# A minibinder against a winged helix-turn-helix regulator

The target is a winged helix-turn-helix transcriptional regulator from Hyphomicrobiales.

Target sequence: MKPPPQYRVSCAADDEALARTAKALAHPARLALLRALSAERCCCGHLVRDLSQRDMTLAQSTVSQHLRVLVDAGLVTRTTCGVESYFNVNASALAAALDAFSTLKTSGAAETLPATQSFKKA

Starting binder sequence: SDDDDDDEIRETAESMIEILSEDDEFKEDAEYLKEMLKNPALIMLAAVYAIVLILEYLLKRAS

A model of the two together, with the target as the first chain:
């Protein structure tokens, strides 16, 4: 019988998902969209208007491109009702990402910080 | 270059910090992140911490 594989497979899949999530979050417009969508589901046109009222004036095509990045990363779901698309945060995906990044933080970041226990949060 | 990538990561973390600073539950953490970003060696760690906090913030709003 041959020995098991020389590496653990699950870590590689988690790393790709973490990288995709980090890339999706690495843009001010996408953060603003997630903030707006966390409060309520919205269509693209409403999101363009909402961002414009907060001094972030973006073309609808640009907002649609950002939404596609968020959907591709799994952070936002798109639901089509007739000819309209509505967007909502994917709370399960956000919770899974939180668990994954929290593990990364505690295994690497907390141990390498020069900070004392006073910077820890429970 | 590598320096440009660090600047992009710093700017992303700063955007998250601005959002977190608006919430009383997260404003102390936002100040901690600001201090971390003053040290170039901690930029990546600050970004990971900011991501954790922004995800907690978004989940709080979605609940």
């Amino acid at each position: 019988m041959k020995p098991p594989p020389q590496y653990r497979v699950s870590c590689a899949a988690d790393d790709e998902a973490l990288a995709r999530t980090a890339k999706a979050l690495a843009h001010p417009a996408r953060l603003a969209l997630l903030r707006a969508l966390s409060a309520e589901r919205c269509c693209c046109g409403h999101l363009v208007r909402d961002l414009s009222q907060r001094d972030m004036t973006l073309a609808q095509s640009t907002v649609s491109q950002h939404l596609r990045v968020l959907v591709d990363a799994g952070l936002v779901t798109r639901t089509t009702c007739g000819v309209e698309s509505y967007f909502n945060v994917n709370a399960s995906a956000l919770a899974a990402a939180l668990d994954a990044f929290s593990t990364l933080k505690t295994s690497g970041a907390a141990e390498t910080l020069p900070a004392t226990q006073s910077f820890k949060k429970a | 270059s590598d320096d440009d990538d660090d600047d992009e990561i710093r700017e992303t973390a700063e955007s998250m910090i601005e959002i977190l600073s608006e919430d009383d539950e997260f404003k102390e953490d936002a100040e901690y992140l600001k201090e971390m970003l003053k040290n170039p060696a901690l930029i990546m760690l600050a970004a990971v911490y900011a991501i954790v906090l922004i995800l907690e913030y978004l989940l709080k709003r979605a609940s």

All structures and effects on binding described here are computed, reflecting a prediction model's judgment of the interface rather than any measurement.

## The first helix and the end of the third

The first design changes the binder's Ile19 to Leu and Ala62 to Lys. Ile19 rests against target Leu31, while Ala62 grazes target Ser38 and Val89. The result is a large predicted loss. Leu19 adds contact with target Arg35 and Lys62 leans on Val89, but binder Val52 loses target Lys105. A long, charged chain may suit the spot beside Val89 poorly.

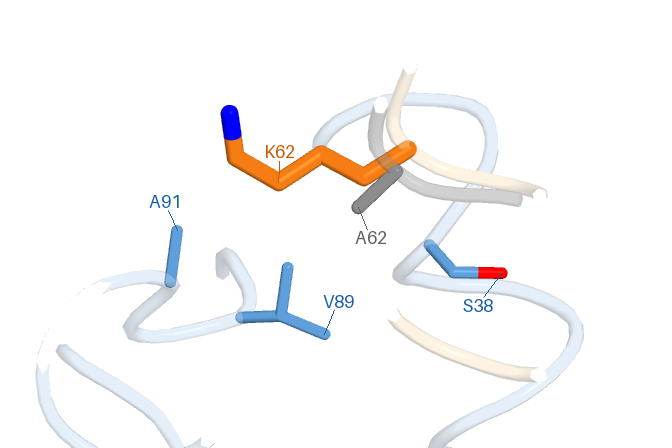
Ala62 to Lys near target Ser38, Val89 and Ala91, with the old side chain gray, the new one orange and target residues blue. Here and below, any dashes link polar atoms that lie close in one sampled model; only those that persist from model to model count as bonds in the text.

Next come Ser15 to Val and Arg61 to Glu. Ser15 touches target Pro28, and Arg61 hydrogen-bonds to target Ser38 and the backbone of target Arg35. Predicted binding is greatly reduced. Val15 keeps Pro28, but Glu61 only brushes Ser38. Those hydrogen bonds may matter more than relieving repulsion between two arginines.

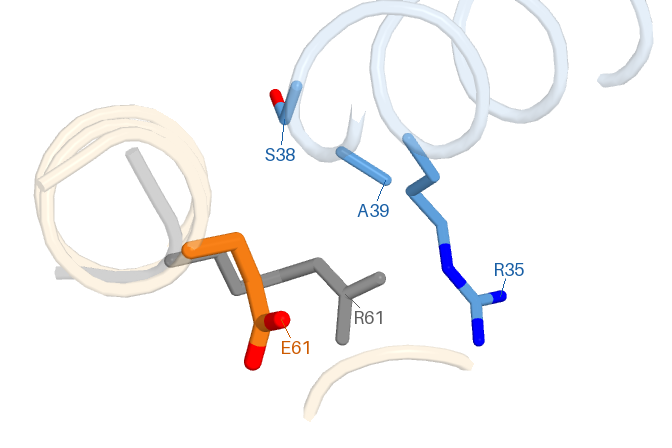
Arg61 to Glu beside target Arg35, Ser38 and Ala39.

Ser15 to Arg, again at target Pro28, is paired with Leu55 to Val, where the leucine lies against target Ala97 and Leu98. This design ranks far worse, and the model cannot place it reliably. Valine may be too short to fill the hydrophobic site.

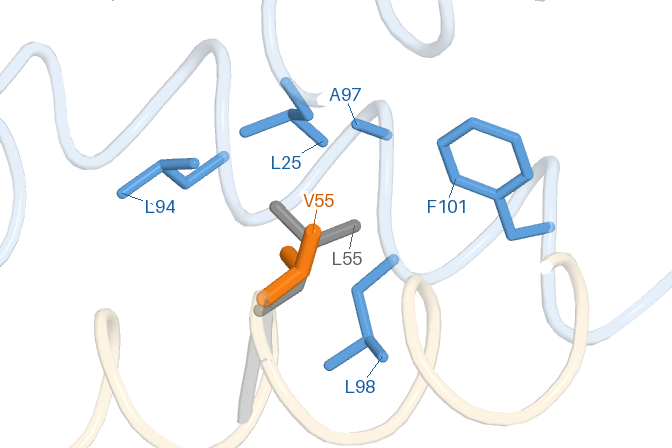
Leu55 to Val among target Leu25, Leu94, Ala97, Leu98 and Phe101.

Asp29 to Tyr alters a residue with no stable target contact, and Leu58 to Tyr replaces a partner of target Leu34. The pair is predicted to be severely damaging. No dependable binding arrangement emerges, perhaps because the ring at position 58 is too bulky.

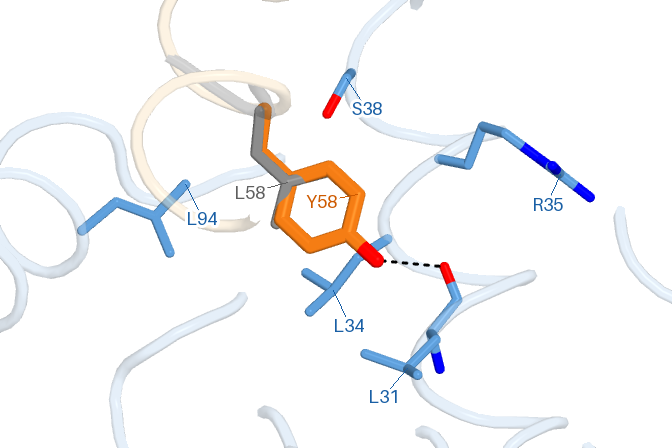
Leu58 to Tyr near target Leu31, Leu34, Arg35 and Leu94.

Ile19 to Leu returns, now with Tyr49 to Asn. The original residues touch target Leu31 and Lys105, respectively. Predicted binding is improved, and both mutations carry forward as the running best. Leu19 spans target Leu31 and Arg35, while Asn49 gains a hydrogen bond to Lys105, plausibly suiting its charged tip. Neither can be credited alone, but Lys62 now looks the likelier cause of the first design's loss.

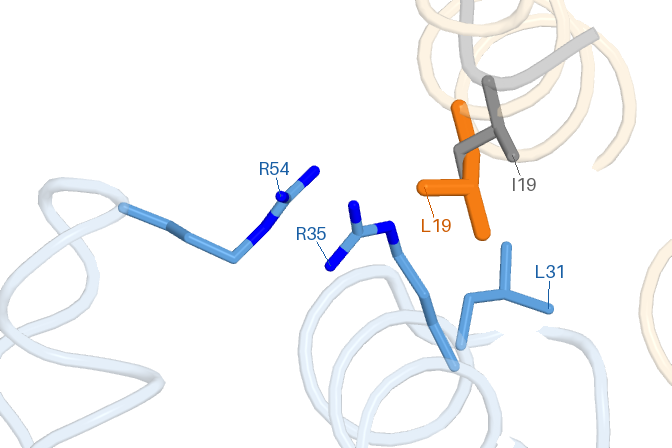
Ile19 to Leu beside target Leu31, Arg35 and Arg54.

## Along the third helix

Leu45 to Gln replaces a contact with target Leu113, while Arg61 to Lys replaces the hydrogen-bond donor to target Arg35's backbone. The modelled interaction gets weaker. Gln45 finds no lasting partner, Lys61 merely skims target Ser38 and Ala39, and binder Leu19 loses target Leu31. Positive charge alone seems not to reproduce arginine's contacts.

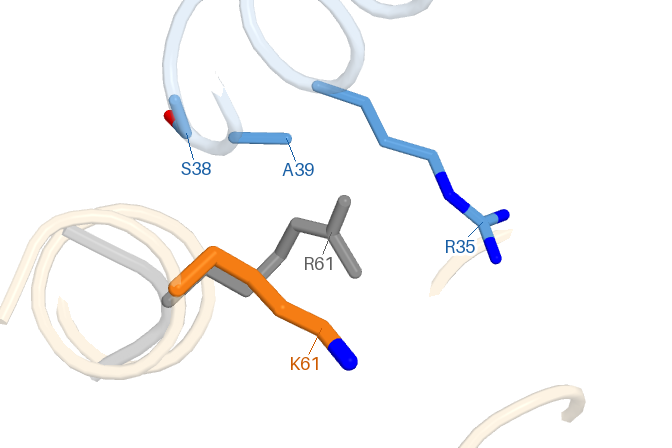
Arg61 to Lys beside target Arg35, Ser38 and Ala39.

The following design combines Leu42 to Met and Leu58 to Glu, at residues touching target Phe119 and Leu34, respectively. It ranks far worse, and its placement is uncertain. A carboxylate in a hydrophobic site, costly to strip of water, is the more obvious suspect.

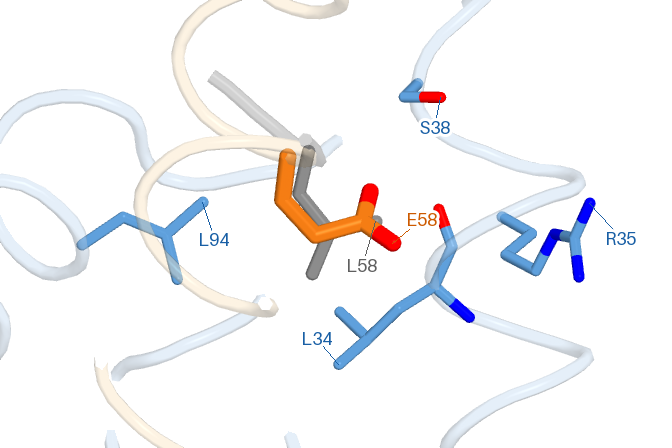
Leu58 to Glu near target Leu34, Arg35, Ser38 and Leu94.

Val52 to Glu and Leu58 to Gln affect contacts with target Leu98 and Phe101 in the first case and Leu34 in the second. A large predicted loss follows, again without a reliable model of the complex. Both mutations put polar groups against nonpolar surfaces, so either could be responsible.

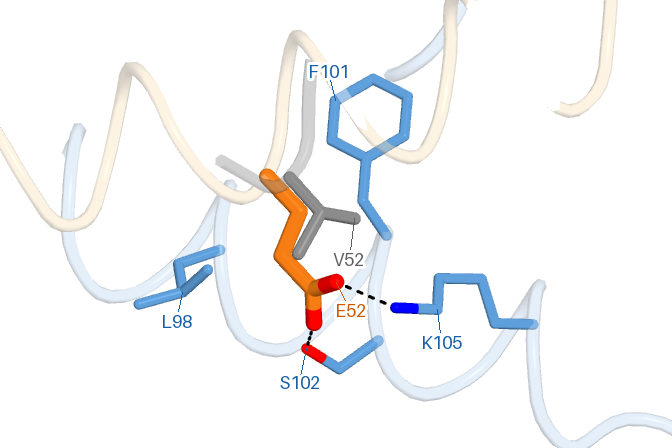
Val52 to Glu near target Leu98, Phe101, Ser102 and Lys105.

## Where the first and third helices meet the target

Ser15 to Arg reappears with Ile54 to Phe. Ser15 touches target Pro28, and Ile54 just reaches target Leu31. Predicted binding is essentially unchanged, so neither is kept. Arg15 retains Pro28 and Phe54 contacts target Leu25 and Leu31, though binder Ile51 loses target Ala22 amid other shifts. Since Arg15 is accommodated here, Val55 probably caused the third design's loss.

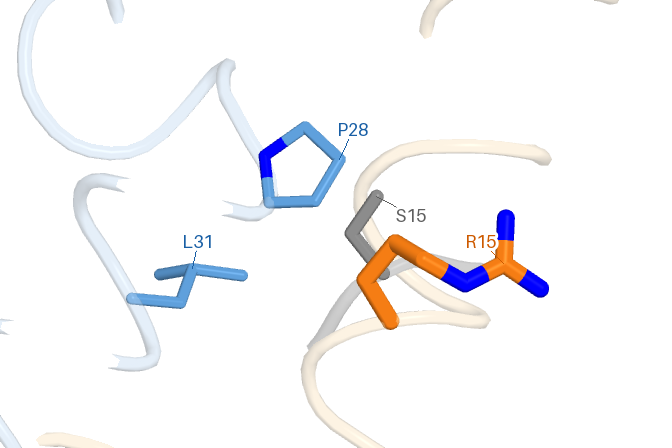
Ser15 to Arg beside target Pro28 and Leu31.

Met16 to Ile and Ile51 to Met exchange side-chain types. Met16 contacts target Leu25 and Leu31, and Ile51 contacts target Ala22 and Phe101. The exchange is predicted to be damaging. Ile16 loses Leu25 while Met51 picks it up, suggesting that shape matters here beyond hydrophobicity.

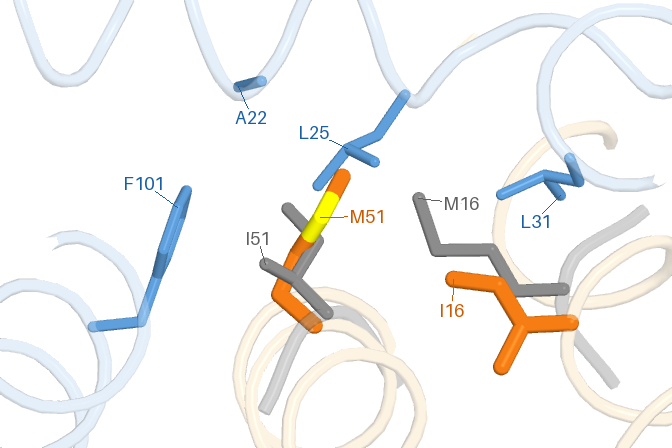
Ile51 to Met and Met16 to Ile with target Ala22, Leu25, Leu31 and Phe101.

Leu55 to Phe enlarges the partner of target Ala97 and Leu98, while Leu58 to Val shrinks that of target Leu34. Predicted binding is sharply reduced, and the model settles on no trustworthy arrangement. Both replacements are hydrophobic, so poor fit is the likely problem.

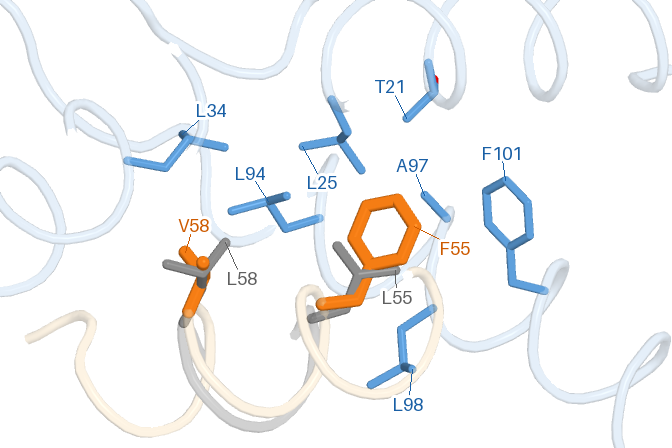
Leu55 to Phe and Leu58 to Val among target Leu25, Leu34, Leu94, Leu98 and Phe101.

Leu19 to Gly and Glu22 to Asp shorten two side chains. Leu19 lies against target Leu31 and Arg35, and Glu22 forms a salt bridge with target Arg54. The modelled interaction gets much weaker. Gly19 makes a backbone hydrogen bond to Arg35 but loses the packing, and Asp22 only grazes Arg35, apparently too short for the bridge. Glycine may also loosen the helix.

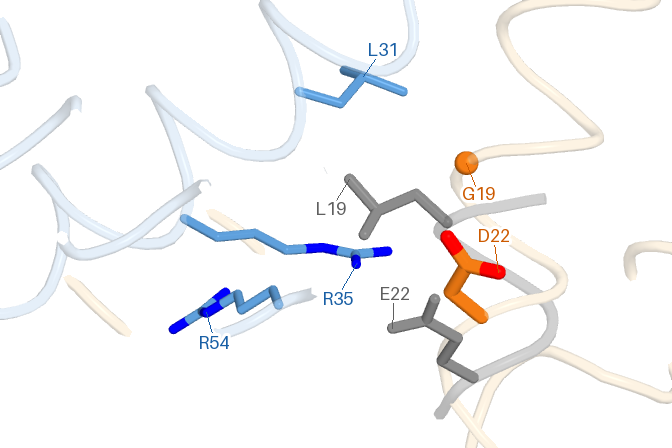
Leu19 to Gly and Glu22 to Asp near target Leu31, Arg35 and Arg54.

Ser15 to Asn, at target Pro28, accompanies Val52 to Ile, at target Leu98 and Phe101. The combination is predicted to be advantageous and becomes the running best. Asn15 keeps Pro28, while Ile52 also reaches target Lys105, its extra carbon plausibly filling the site better. Binder Asp5, Ile9 and Glu11 now meet the target's tail at Thr116, Phe119 and Lys121, respectively. Which mutation drives the gain is unresolved.

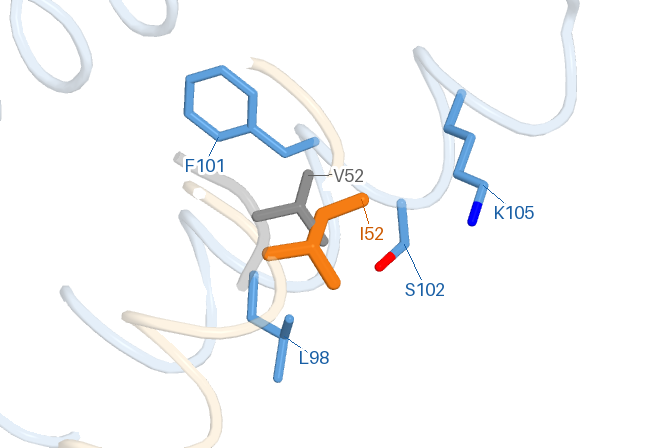
Val52 to Ile among target Leu98, Phe101, Ser102 and Lys105.

## Around target Phe101 and the tail

Asn15 to Gly removes the side chain touching target Pro28, and Ile51 to Arg replaces one nestled among target Ala22, Leu25, Phe101 and Phe119. This design ranks far worse. Gly15 only brushes target Leu31, while Arg51 hydrogen-bonds to the backbone of Ala22 but loses Phe119. Lost Pro28 packing and a more flexible helix could both contribute.

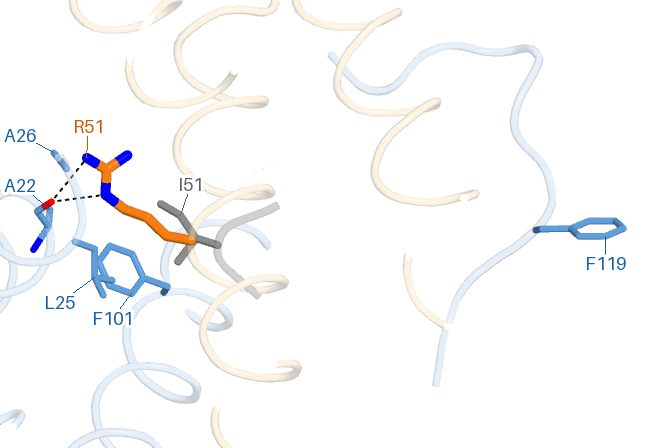
Ile51 to Arg among target Ala22, Leu25, Phe101 and Phe119.

The same Ile51 to Arg is then combined with Leu19 to Ile, which reverts the residue against target Leu31 and Arg35. The outcome is a predicted loss. Ile19 keeps both partners, Arg51 again bonds to the backbone of target Ala22, and several tail contacts disappear. Charge in this hydrophobic pocket may carry a cost, as may the reversion.

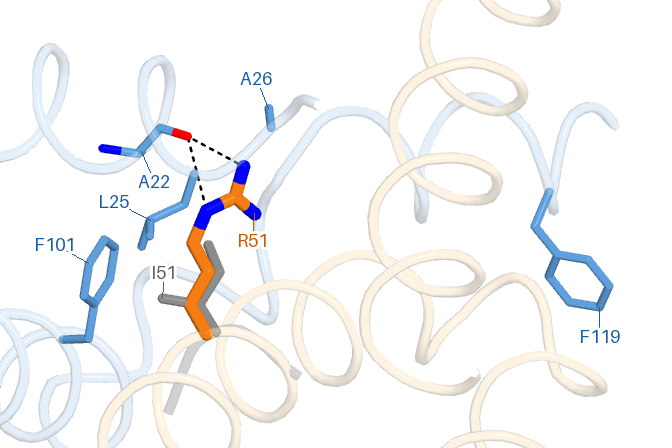
Ile51 to Arg near target Ala22, Leu25, Ala26 and Phe101.

Ile51 to Arg next appears with Ile54 to Phe, where the isoleucine touches target Leu31. The pair is predicted to be tolerated, leaving the running best in place. Arg51 lies against target Leu25 and Phe101, and Phe54 keeps Leu31. Tail contacts vanish here too, so their loss alone cannot explain the previous two results. Arginine's effect seems to depend on its neighbors, though the contacts do not show how.

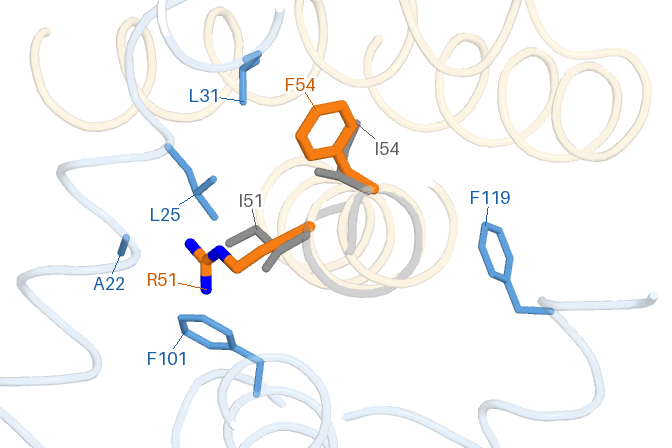
Ile51 to Arg and Ile54 to Phe with target Ala22, Leu25, Leu31 and Phe101.

Ala47 to Leu enlarges a contact with target Phe119, and Val48 to Leu extends a residue lightly touching target Phe101, Lys105, Ala110 and Leu113. Predicted binding is about the same, and neither carries forward. Leu47 adds Leu113, and Leu48 sits more firmly against Phe101, Lys105 and Ala110. Losses elsewhere, including binder Asn49's packing against Lys105, may offset this.

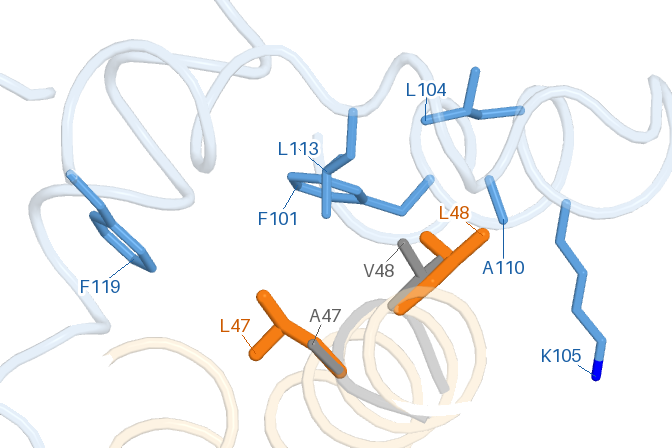
Val48 to Leu and Ala47 to Leu near target Phe101, Lys105, Ala110, Leu113 and Phe119.

Glu11 to Asp and Glu22 to Pro alter residues that form salt bridges with target Lys121 and Arg54, respectively. The modelled interaction gets weaker. Neither replacement holds a steady contact, and other tail contacts fall away. Aspartate probably lacks the reach, while proline removes the charge and may distort the helix.

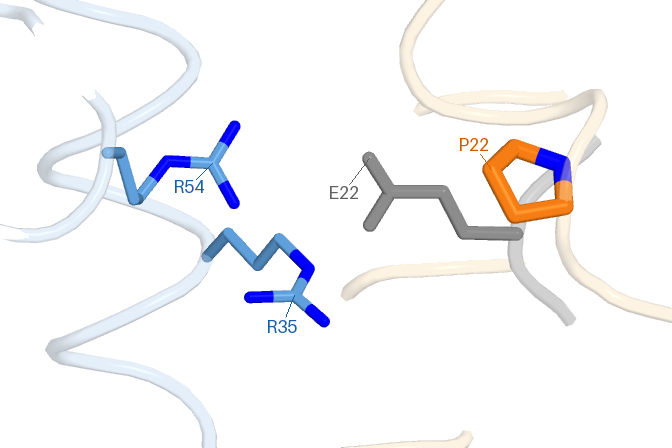
Glu22 to Pro near target Arg35 and Arg54.

## What this target asks of a binder

The best design overall carries Ser15 to Asn, Ile19 to Leu, Tyr49 to Asn and Val52 to Ile. It ranks far better than the start, with a confidently modelled interface.

Final binder sequence: SDDDDDDEIRETAENMIELLSEDDEFKEDAEYLKEMLKNPALIMLAAVNAIILILEYLLKRAS

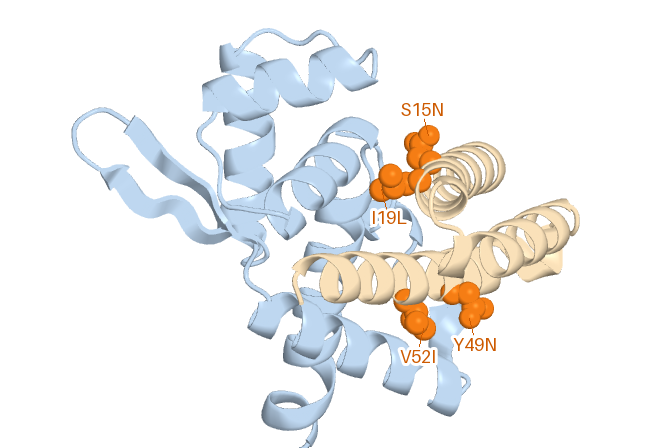
The final complex, with the target pale blue, the binder pale orange and side chains that differ from the start as orange spheres.

The predictions favor an aliphatic core on the binder's third helix: Ile51, Ile52, Leu55, Leu58 and Leu59, covering target Leu25, Leu34, Leu94, Leu98 and Phe101. On the first helix, they favor Met16 and Leu19 against target Leu31, and a side chain at position 15 that reaches target Pro28. Around this core they favor polar groups with suitable reach: binder Asn49 to target Lys105, Glu22 to Arg54, and Arg61 to Ser38 and the Arg35 backbone. Extra bulk at positions 47, 48 and 54 brings no predicted gain, and contacts with the target's tail appear less decisive.

Because mutations came in pairs, individual assignments remain inferences. The predictions argue most strongly against replacing Leu55 or Leu58. They also disfavor glycine at 15 or 19, charge at 52, lysine at 62, and replacing Glu22 or Arg61.